The target is a bacterial 2Fe-2S ferredoxin-type domain-containing protein.

Target sequence: MNGQGKQNAYIAMTQMTDGSIIVELARSGLTLTVPPGESILDAVRAAGIAATSNCEQGTCGACEVTVLAGVPDHFDAVLSPKDRAAGKTMMICCSGALSERLVLDL

Starting minibinder sequence: SEAREIRNLILKLSPKRNTPEDRRIIRRILRLAERLGKEEALRIADELYEKVSRSEEGAEEGRKRVIKARRTIMRYFRRKEYRRALQ

Modelled complex:
């Protein structure tokens, strides 16, 4: 009689079009949904995956991860313009995605 | 007004990690930002940043809330623009 679990899944699914991004963690085999306003770093840690950070402001480079697919939206102050354009790494503490999906080497 | 509503919502955000309530608030912020338009929504956030920075109490937390909202609004519109450019 209680359909709250099914309604919650429906609500979450209909909210995916509200600007959430999909983050696949290739080594862990997990797929995360990162809602607007949430950092990828926080979502990764909430899923129980160890991720390095220090400043968490995009200035030290400690949260850099390899991007296997997708297009990052860079907000860091660490990468060169060439490296940002290449999109092969990103600072997950501060950066997001222009694409709907990212695949990270985590 | 929509401008007053978006300002009030921004000030209700957690200054740190998102809570379940923050997710609901952000959805409302983004719906209002779409109606106001990107430039107007960002202008309102920038004005609010200056206002909270002048507060005698809680200025740091207020700034964090506005930064979170501004970044979220900017990412939302930049993704939409990117997606449209792929069409």
């Amino acid at each position: 009689m209680n359909g709250q679990g099914k309604q919650n899944a429906y609500i979450a699914m209909t909210q995916m079009t509200d600007g959430s991004i999909i983050v696949e963690l290739a080594r862990s085999g997990l797929t995360l949904t990162v809602p607007p306003g949430e950092s990828i770093l926080d979502a990764v840690r909430a899923a129980g995956i160890a991720a390095t950070s220090n400043c968490e402001q995009g200035t030290c480079g400690a949260c850099e991860v390899t991007v296997l697919a997708g297009v990052p939206d860079h907000f860091d102050a660490v990468l060169s313009p060439k490296d940002r354009a290449a999109g092969k790494t990103m600072m997950i503490c501060c950066s997001g995605a222009l694409s709907e999906r990212l695949v990270l080497d985590l | 007004s929509e401008a007053r509503e978006i300002r009030n919502l921004i000030l209700k955000l957690s200054p740190k990690r998102n809570t379940p309530e923050d997710r609901r608030i952000i959805r409302r912020i983004l719906r209002l930002a779409e109606r106001l338009g990107k430039e107007e929504a960002l202008r309102i956030a920038d004005e609010l940043y200056e206002k909270v920075s002048r507060s005698e109490e809680g200025a740091e937390e207020g700034r964090k809330r506005v930064i979170k909202a501004r970044r979220t609004i900017m990412r939302y519109f930049r993704r939409k623009e990117y997606r449209r450019a792929l069409q």

All structures and binding effects here are computed rather than measured, and they may be mistaken.

## Design 1: T72Y+R75S+R78Q+R79N

The T72Y+R75S+R78Q+R79N variant is predicted to bind far worse than the starting design. All four positions lie on the binder's helix 4. Originally, Thr72 rests on target Pro36 and Gly37, Arg75 hydrogen-bonds to the backbone of target Cys94, and Arg78 pairs with target Asp73, both arginines also lying against target Phe75. Binder Arg79 bonds to the target backbone at Gly19 and Ser20. The variant cannot be placed reliably, and no single mutation can be blamed. The starting sequence remains the working design.

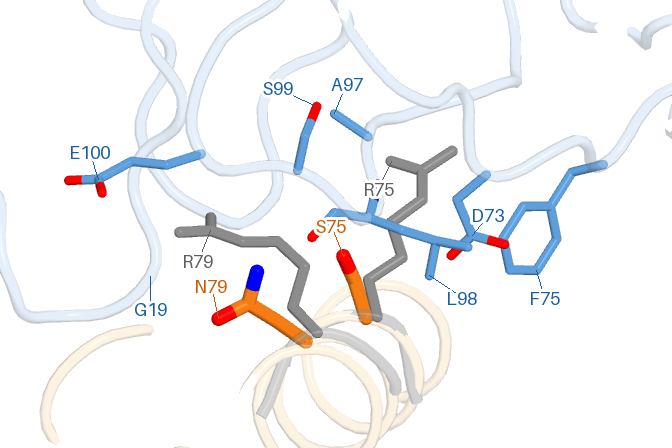
R79N and R75S, with the variant overlaid on the earlier pose, old side chains in gray, new ones in orange, and target residues including Gly19, Phe75 and Leu98 in blue. In every panel, a dashed line is a polar contact in that particular model; a bond that most other predictions lack is treated as absent in the text.

## Design 2: M74L

The M74L variant is modelled to engage the target about as strongly as the working design does. Methionine and leucine both meet target Phe75 from helix 4, so either hydrophobic side chain seems to suit the ring. The mutation is not kept.

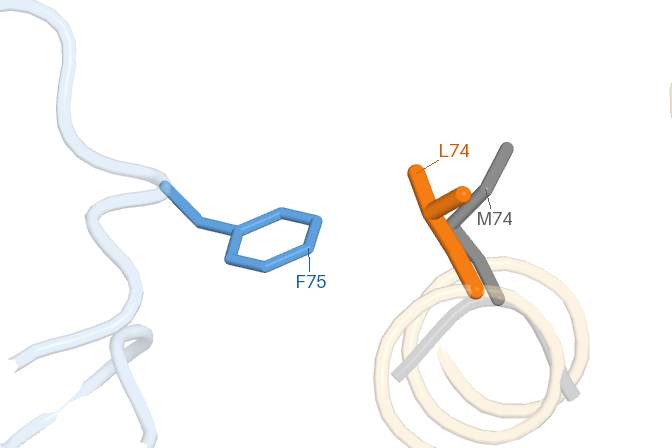
M74L beside target Phe75.

## Design 3: I6L+R75Q

For I6L+R75Q, predicted binding is sharply up. Binder position 6, on helix 1, makes no lasting target contact with either residue. Gln75 does what the arginine did, lying against target Phe75 and bonding to the Cys94 backbone. Nearby, binder Arg71 now reaches target Cys94, and binder Arg79 forms a salt bridge with target Glu100. A shorter, neutral amide may sit more comfortably among the arginines of helix 4, but its effect cannot be separated from that of I6L. This becomes the working design.

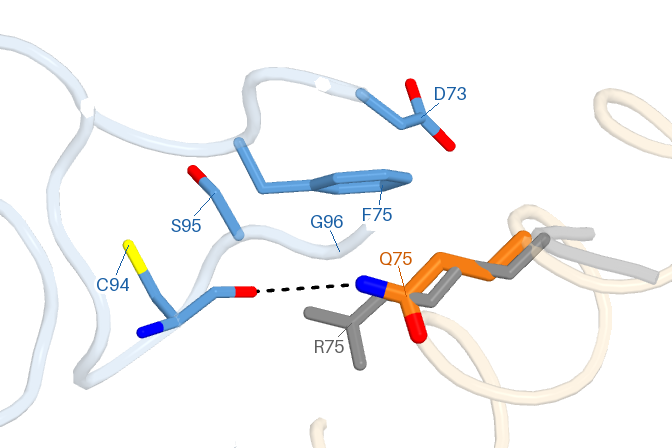
R75Q with target Asp73, Phe75 and Cys94 to Gly96.

## Design 4: Q75L

After Q75L, the computed affinity is much lower. Leucine still touches target Phe75 and also meets Asp73, but its side chain cannot hydrogen-bond to the Cys94 backbone. Binder Arg79 also loses its salt bridge to target Glu100 while gaining contact with Gly19. The site apparently needs a hydrogen-bond donor as well as bulk, and Gln75 stays.

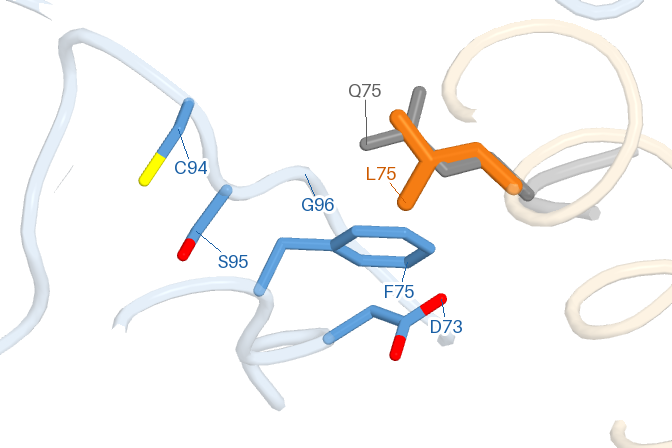
Q75L with target Asp73, Phe75 and Cys94.

## Design 5: S14D

The S14D variant is expected to bind better. Neither serine nor aspartate at this binder loop position holds on to the target, but contacts further along the loop change. Binder Asn18 trades a bond to the target's Gly37 backbone for one to Asp42, and settles against target Glu38. That may outweigh two other losses, binder Arg17 from target Asp42 and the salt bridge from binder Arg79 to target Glu100. S14D joins the working design.

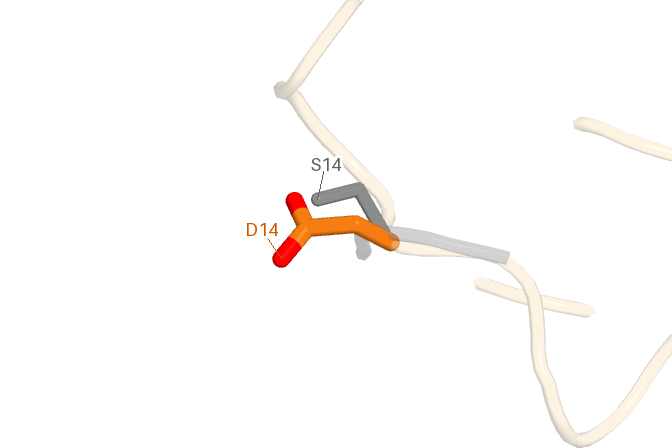
S14D, with no target residue near enough to draw.

## Design 6: R23K+K68T+Y76L+R79K

In the prediction, R23K+K68T+Y76L+R79K engages the target less strongly than the working design. On helix 2, Lys23 gives up the arginine's contacts with target Pro35 and Glu38. On helix 4, Thr68 and Leu76 lose glancing contacts with target Gly37 and Gly19, respectively. Binder Lys79 only brushes target Gly19 and Ser20, whose backbone the arginine bonded, and hydrogen bonds to target Asp42 and Cys94 vanish too. Lysine may be a poor substitute for a guanidinium at 79, although that change is not isolated. None is kept.

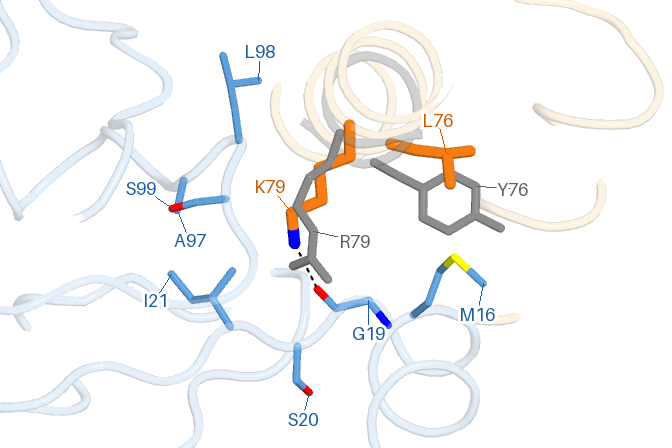
R79K and Y76L near target Gly19, Ser20, Ile21 and Leu98.

## Design 7: N18V+L30Y+R71Y+R79Q

With N18V+L30Y+R71Y+R79Q, computed binding falls steeply. The mutations replace the binder asparagine that bonds to target Asp42, the helix 2 leucine on target Pro36, and the arginines that meet target Phe75 and Cys94 (Arg71) and Gly19 and Ser20 (Arg79). Lost hydrogen bonds and two bulky rings could each hurt, but there is no dependable model of this complex to tell us. The working design stands.

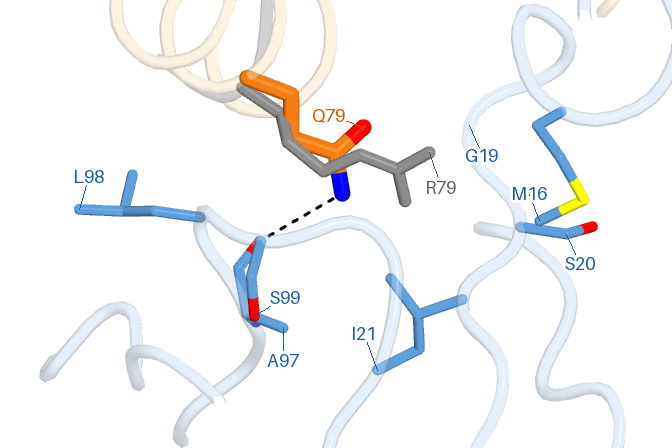
R79Q with target Gly19, Ser20, Ile21 and Leu98.

## Design 8: M74L

After M74L, now made on a binder carrying I6L+S14D+R75Q, predicted affinity is essentially unchanged. Leucine again takes over the methionine's contact with target Phase75, and the working design keeps Met74.

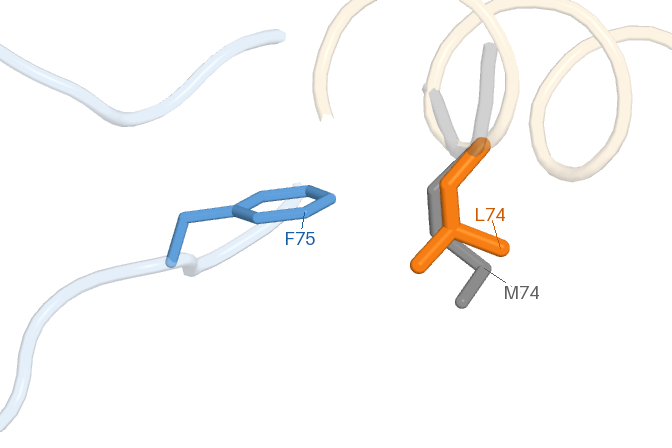
M74L next to target Phe75.

## Design 9: K38R

The K38R variant is predicted to bind worse. This position is on the binder's helix 3, and neither residue makes steady contact with the target. Elsewhere, binder Ile26 leaves target Gly37, and binder Gln75 loses its bond to target Cys94. Those losses fit the decline, but the contacts do not show how so conservative a swap causes them. Lys38 stays.

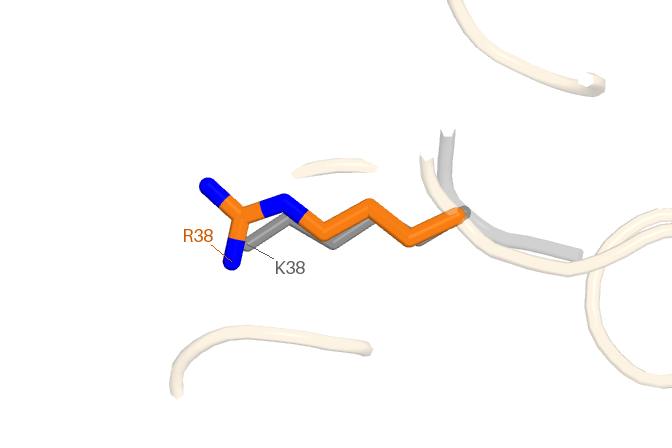
K38R, with no target residue within drawing distance.

## Design 10: R23M+K68E

The R23M+K68E variant is modelled to hold the target less strongly than the working design. Binder Met23 still lies against target Pro35 but has no charge to pair with Glu38. Binder Glu68 loses the lysine's faint contact with target Gly37, and the bond from binder Asn18 to target Asp42 breaks. Both mutations make the binder less positive near an acidic patch, so either could contribute. Neither is kept.

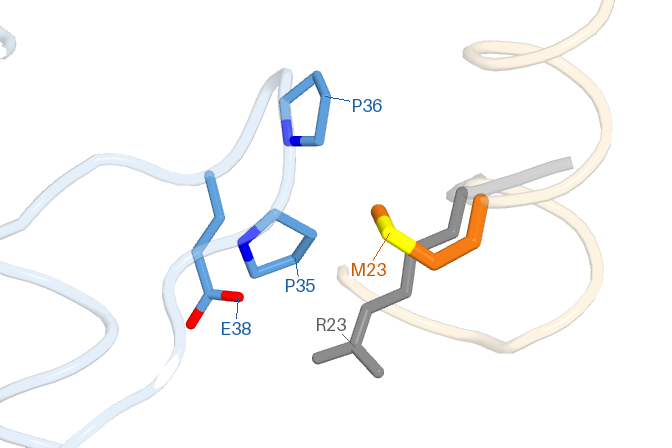
R23M with target Pro35, Pro36 and Glu38.

## Design 11: R23I

For R23I, predicted binding is down. Like methionine, isoleucine keeps the contact with target Pro35 and forfeits the Glu38 salt bridge, and binder Asn18 again lets go of target Asp42. With the position now changed alone, it looks as though hydrophobic contact cannot replace the charge pair. Arg23 stays.

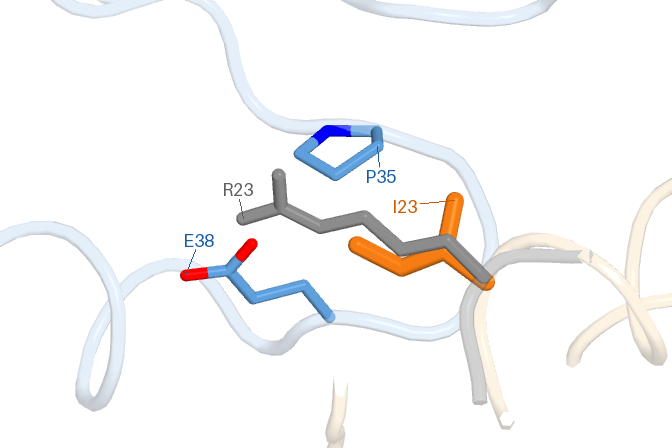
R23I with target Pro35 and Glu38.

## Design 12: D22N

D22N leaves the computed affinity about where it was. Neither residue at this helix 2 position has a stable partner on the target. Binder Arg78 shifts its close contact from target Phe75 to Asp73, while binder Arg23 and Ile26 slip off target Pro35 and Gly37, respectively. These shifts seem to have little net effect, and the mutation is not adopted.

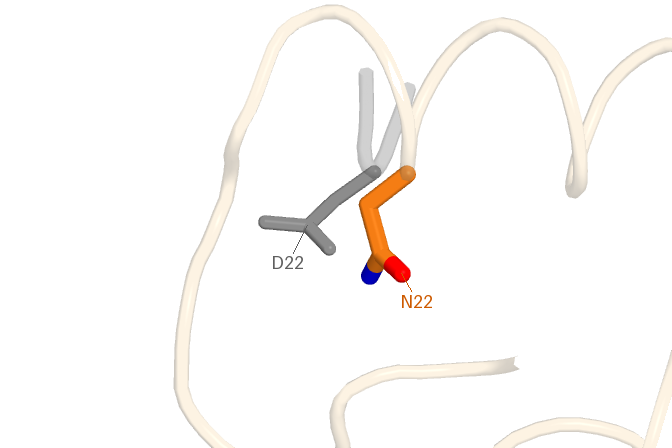
D22N, with no target residue close enough to show.

## Design 13: E34V

The E34V variant is expected to bind worse. Position 34, also on helix 2, makes no persistent target contact before or after. Binder Arg83 gains a salt bridge to target Glu100, and binder Ile26 loses touch with target Gly37, an exchange that does not clearly explain the result. The working design is unchanged.

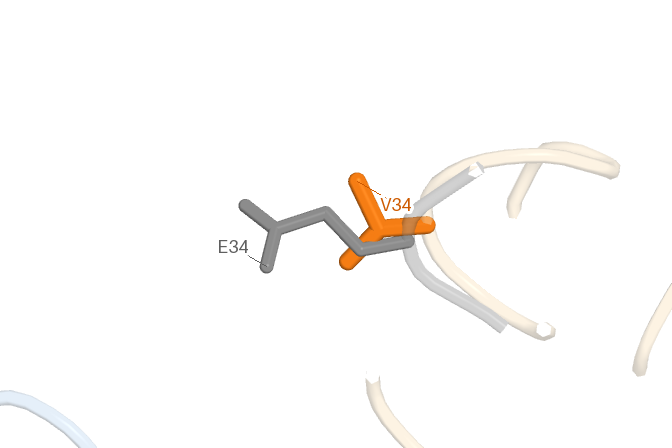
E34V, with no target residue near enough to appear.

## Design 14: R71Q

The R71Q variant is computed to engage the target far less strongly than the working design. Arginine here spans target Phe75 and Cys94, whereas the shorter glutamine reaches only Phe75. Binder Gln75 loses its bond to target Cys94, binder Thr72 leaves target Gly37 as binder Lys68 moves against it, and binder Asn18 switches its bond from target Asp42 to Glu38. The long arginine may therefore help seat its neighbours, and it is retained.

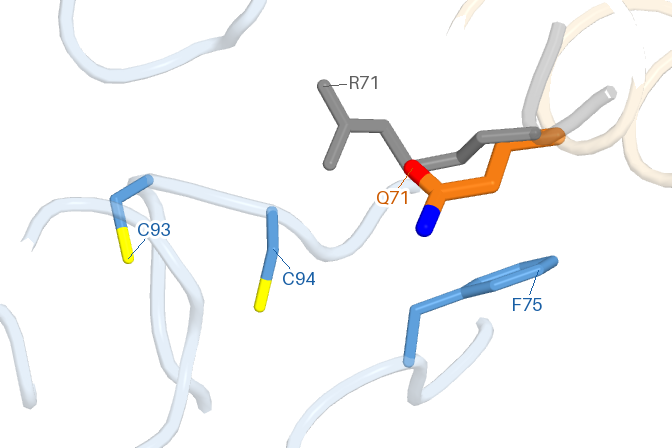
R71Q with target Phe75, Cys93 and Cys94.

## Design 15: R23K+I26V

For R23K+I26V, predicted binding is roughly flat. Binder Lys23 preserves both the contact with target Pro35 and the Glu38 salt bridge, and binder Val26 covers target Pro36 and Gly37 as isoleucine did. Binder Lys68 also draws closer to target Gly37. Lysine can evidently supply the charge at 23, so its detachment in design 6 may reflect the accompanying mutations. The pair is not carried forward.

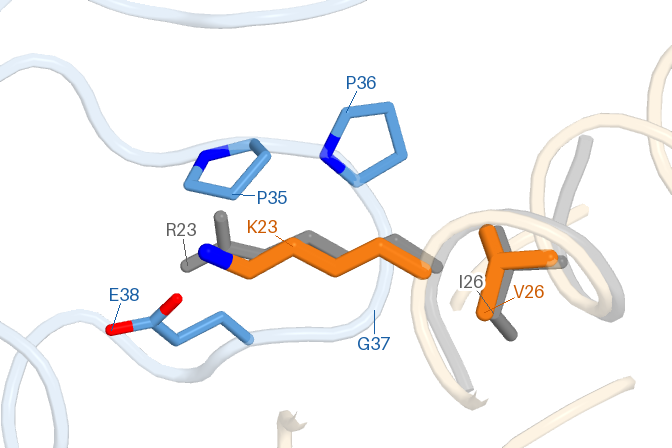
R23K and I26V along target Pro35 to Glu38.

## Design 16: T72R

After T72R, the modelled affinity is much lower. The binder's compact threonine fits against target Pro36 and Gly37, while arginine goes to target Ser39 and the whole binder shifts. New contacts appear, including a bond from binder Arg71 to the target's Gln57 backbone, but binder Asn18, Arg23 and Ile26 come away from target Glu38, Pro35 and Pro36, respectively. There is probably too little room for a large residue, which would also fit the tyrosine in design 1. Thr72 stays.

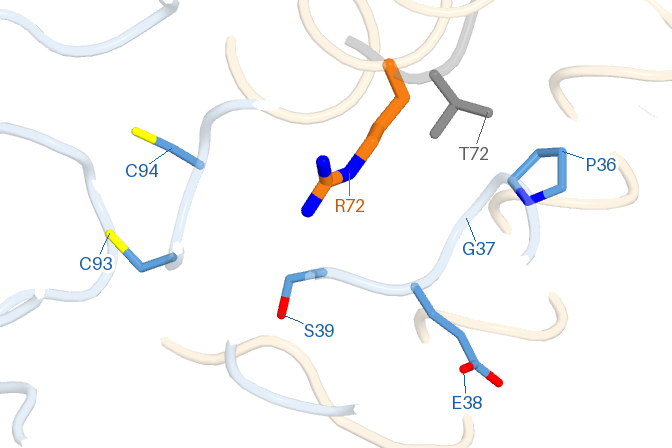
T72R with target Pro36 to Ser39, Cys93 and Cys94.

## Design 17: D22N+E34V+M74L+K80L

The D22N+E34V+M74L+K80L variant is predicted to bind better. Of these binder positions, only 74 consistently touches the target, at Phe75 as before. Binder Tyr76 and Arg78 now nestle against target Gly19 and Asp73, respectively, while binder Arg23 leaves target Pro35. Singly, D22N and M74L are neutral and E34V is unfavorable. K80L, on helix 4, is untested alone, so the gain could come from it or from the combination. All four enter the working design.

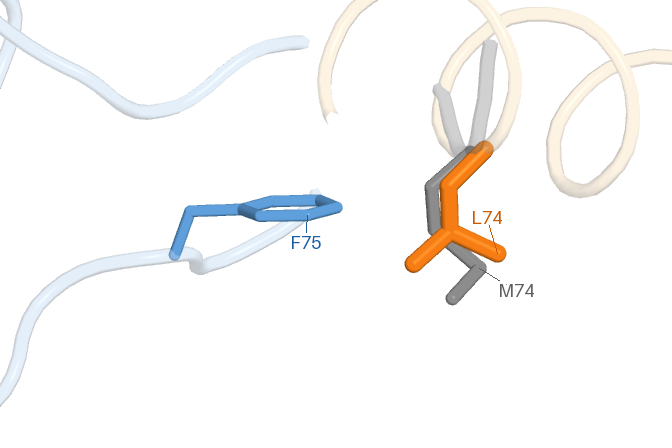
M74L with target Phe75.

## Design 18: K68R

The K68R variant is modelled to engage the target more strongly than the working design. Lysine at this helix 4 position only grazes target Gly37, whereas arginine hydrogen-bonds to its backbone. Glycine leaves the main chain accessible, and the guanidinium plausibly has the reach and geometry to use it. Binder Arg78 sits less snugly on target Asp73 but keeps the salt bridge. K68R is carried forward.

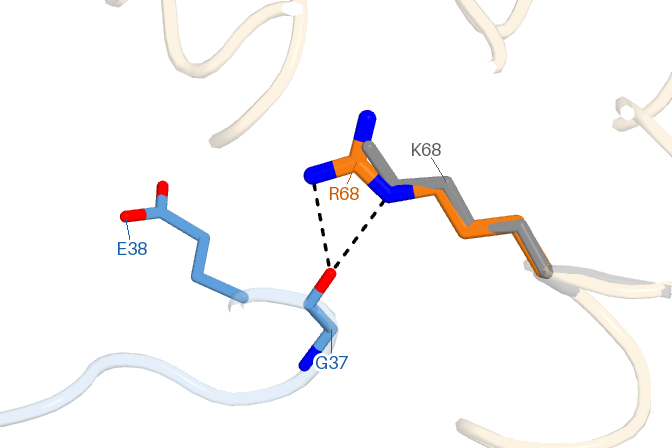
K68R with target Gly37 and Glu38.

## Design 19: N18T

With N18T, computed binding is down. Threonine in the binder loop still touches target Glu38 but misses the hydrogen bond to Asp42, presumably because its hydroxyl does not reach as far as the amide. Binder Arg78 also comes off target Phe75. Asn18 stays.

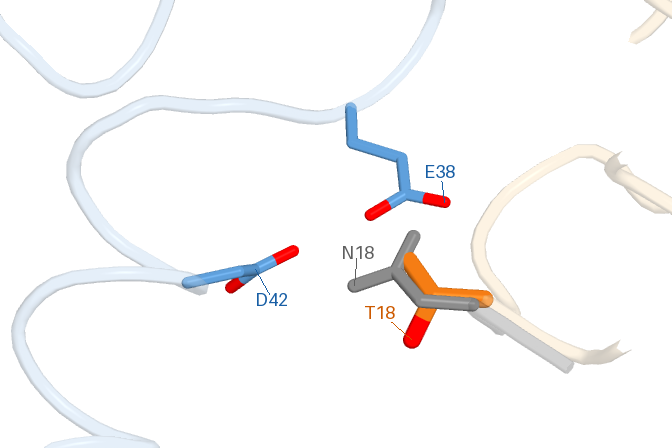
N18T with target Glu38 and Asp42.

## What the target wants from a binder

The best overall is design 18, which carries I6L+S14D+D22N+E34V+K68R+M74L+R75Q+K80L. It is predicted to bind far better than the start, with a confidently modelled interface.

Final sequence: SEARELRNLILKLDPKRNTPENRRIIRRILRLAVRLGKEEALRIADELYEKVSRSEEGAEEGRKRVIRARRTILQYFRRLEYRRALQ

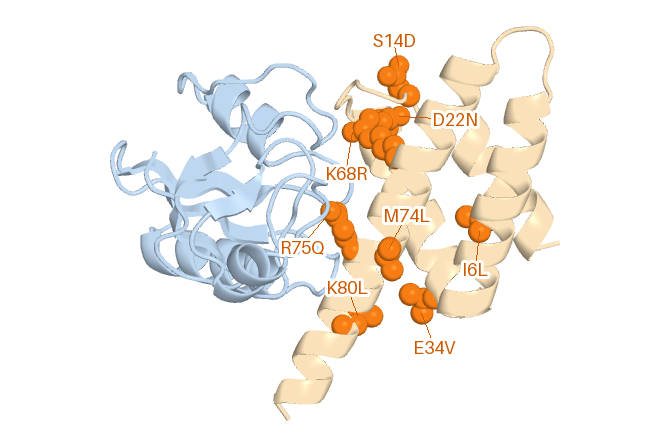
The final complex, with the target in pale blue, the binder in pale orange and side chains that differ from the start as orange spheres.

The predictions favor a binder whose helix 4 carries most of the interface and hydrogen-bonds to the backbone of the target's loops: Arg68 to target Gly37, Gln75 to target Cys94, and Arg79 to target Gly19 and Ser20. Around target Phe75 they favor a long arginine at 71 and accept leucine or methionine at 74, with binder Arg78 bridging to target Asp73. Position 72 does best as a compact threonine against target Pro36 and Gly37. The case for Arg78 and Arg79 rests on contacts and combined mutations, and binder Tyr82, on target Val71 and Leu98, is never varied.

On helix 2, the predictions favor arginine or lysine at 23 opposite target Glu38, and aliphatic side chains over target Pro36, namely isoleucine or valine at 26 and, less well tested, leucine at 30. In the preceding loop they favor Asn18 for its bond to target Asp42, apparently helped indirectly by binder Asp14.

The changes to avoid, on these predictions, are bulk at 72, shortening at 71, a hydrophobic residue at 23 or 75, and loss of the amide at 18. Positions off the interface also need care, since S14D, E34V and K38R each move predicted binding without any steady contact with the target.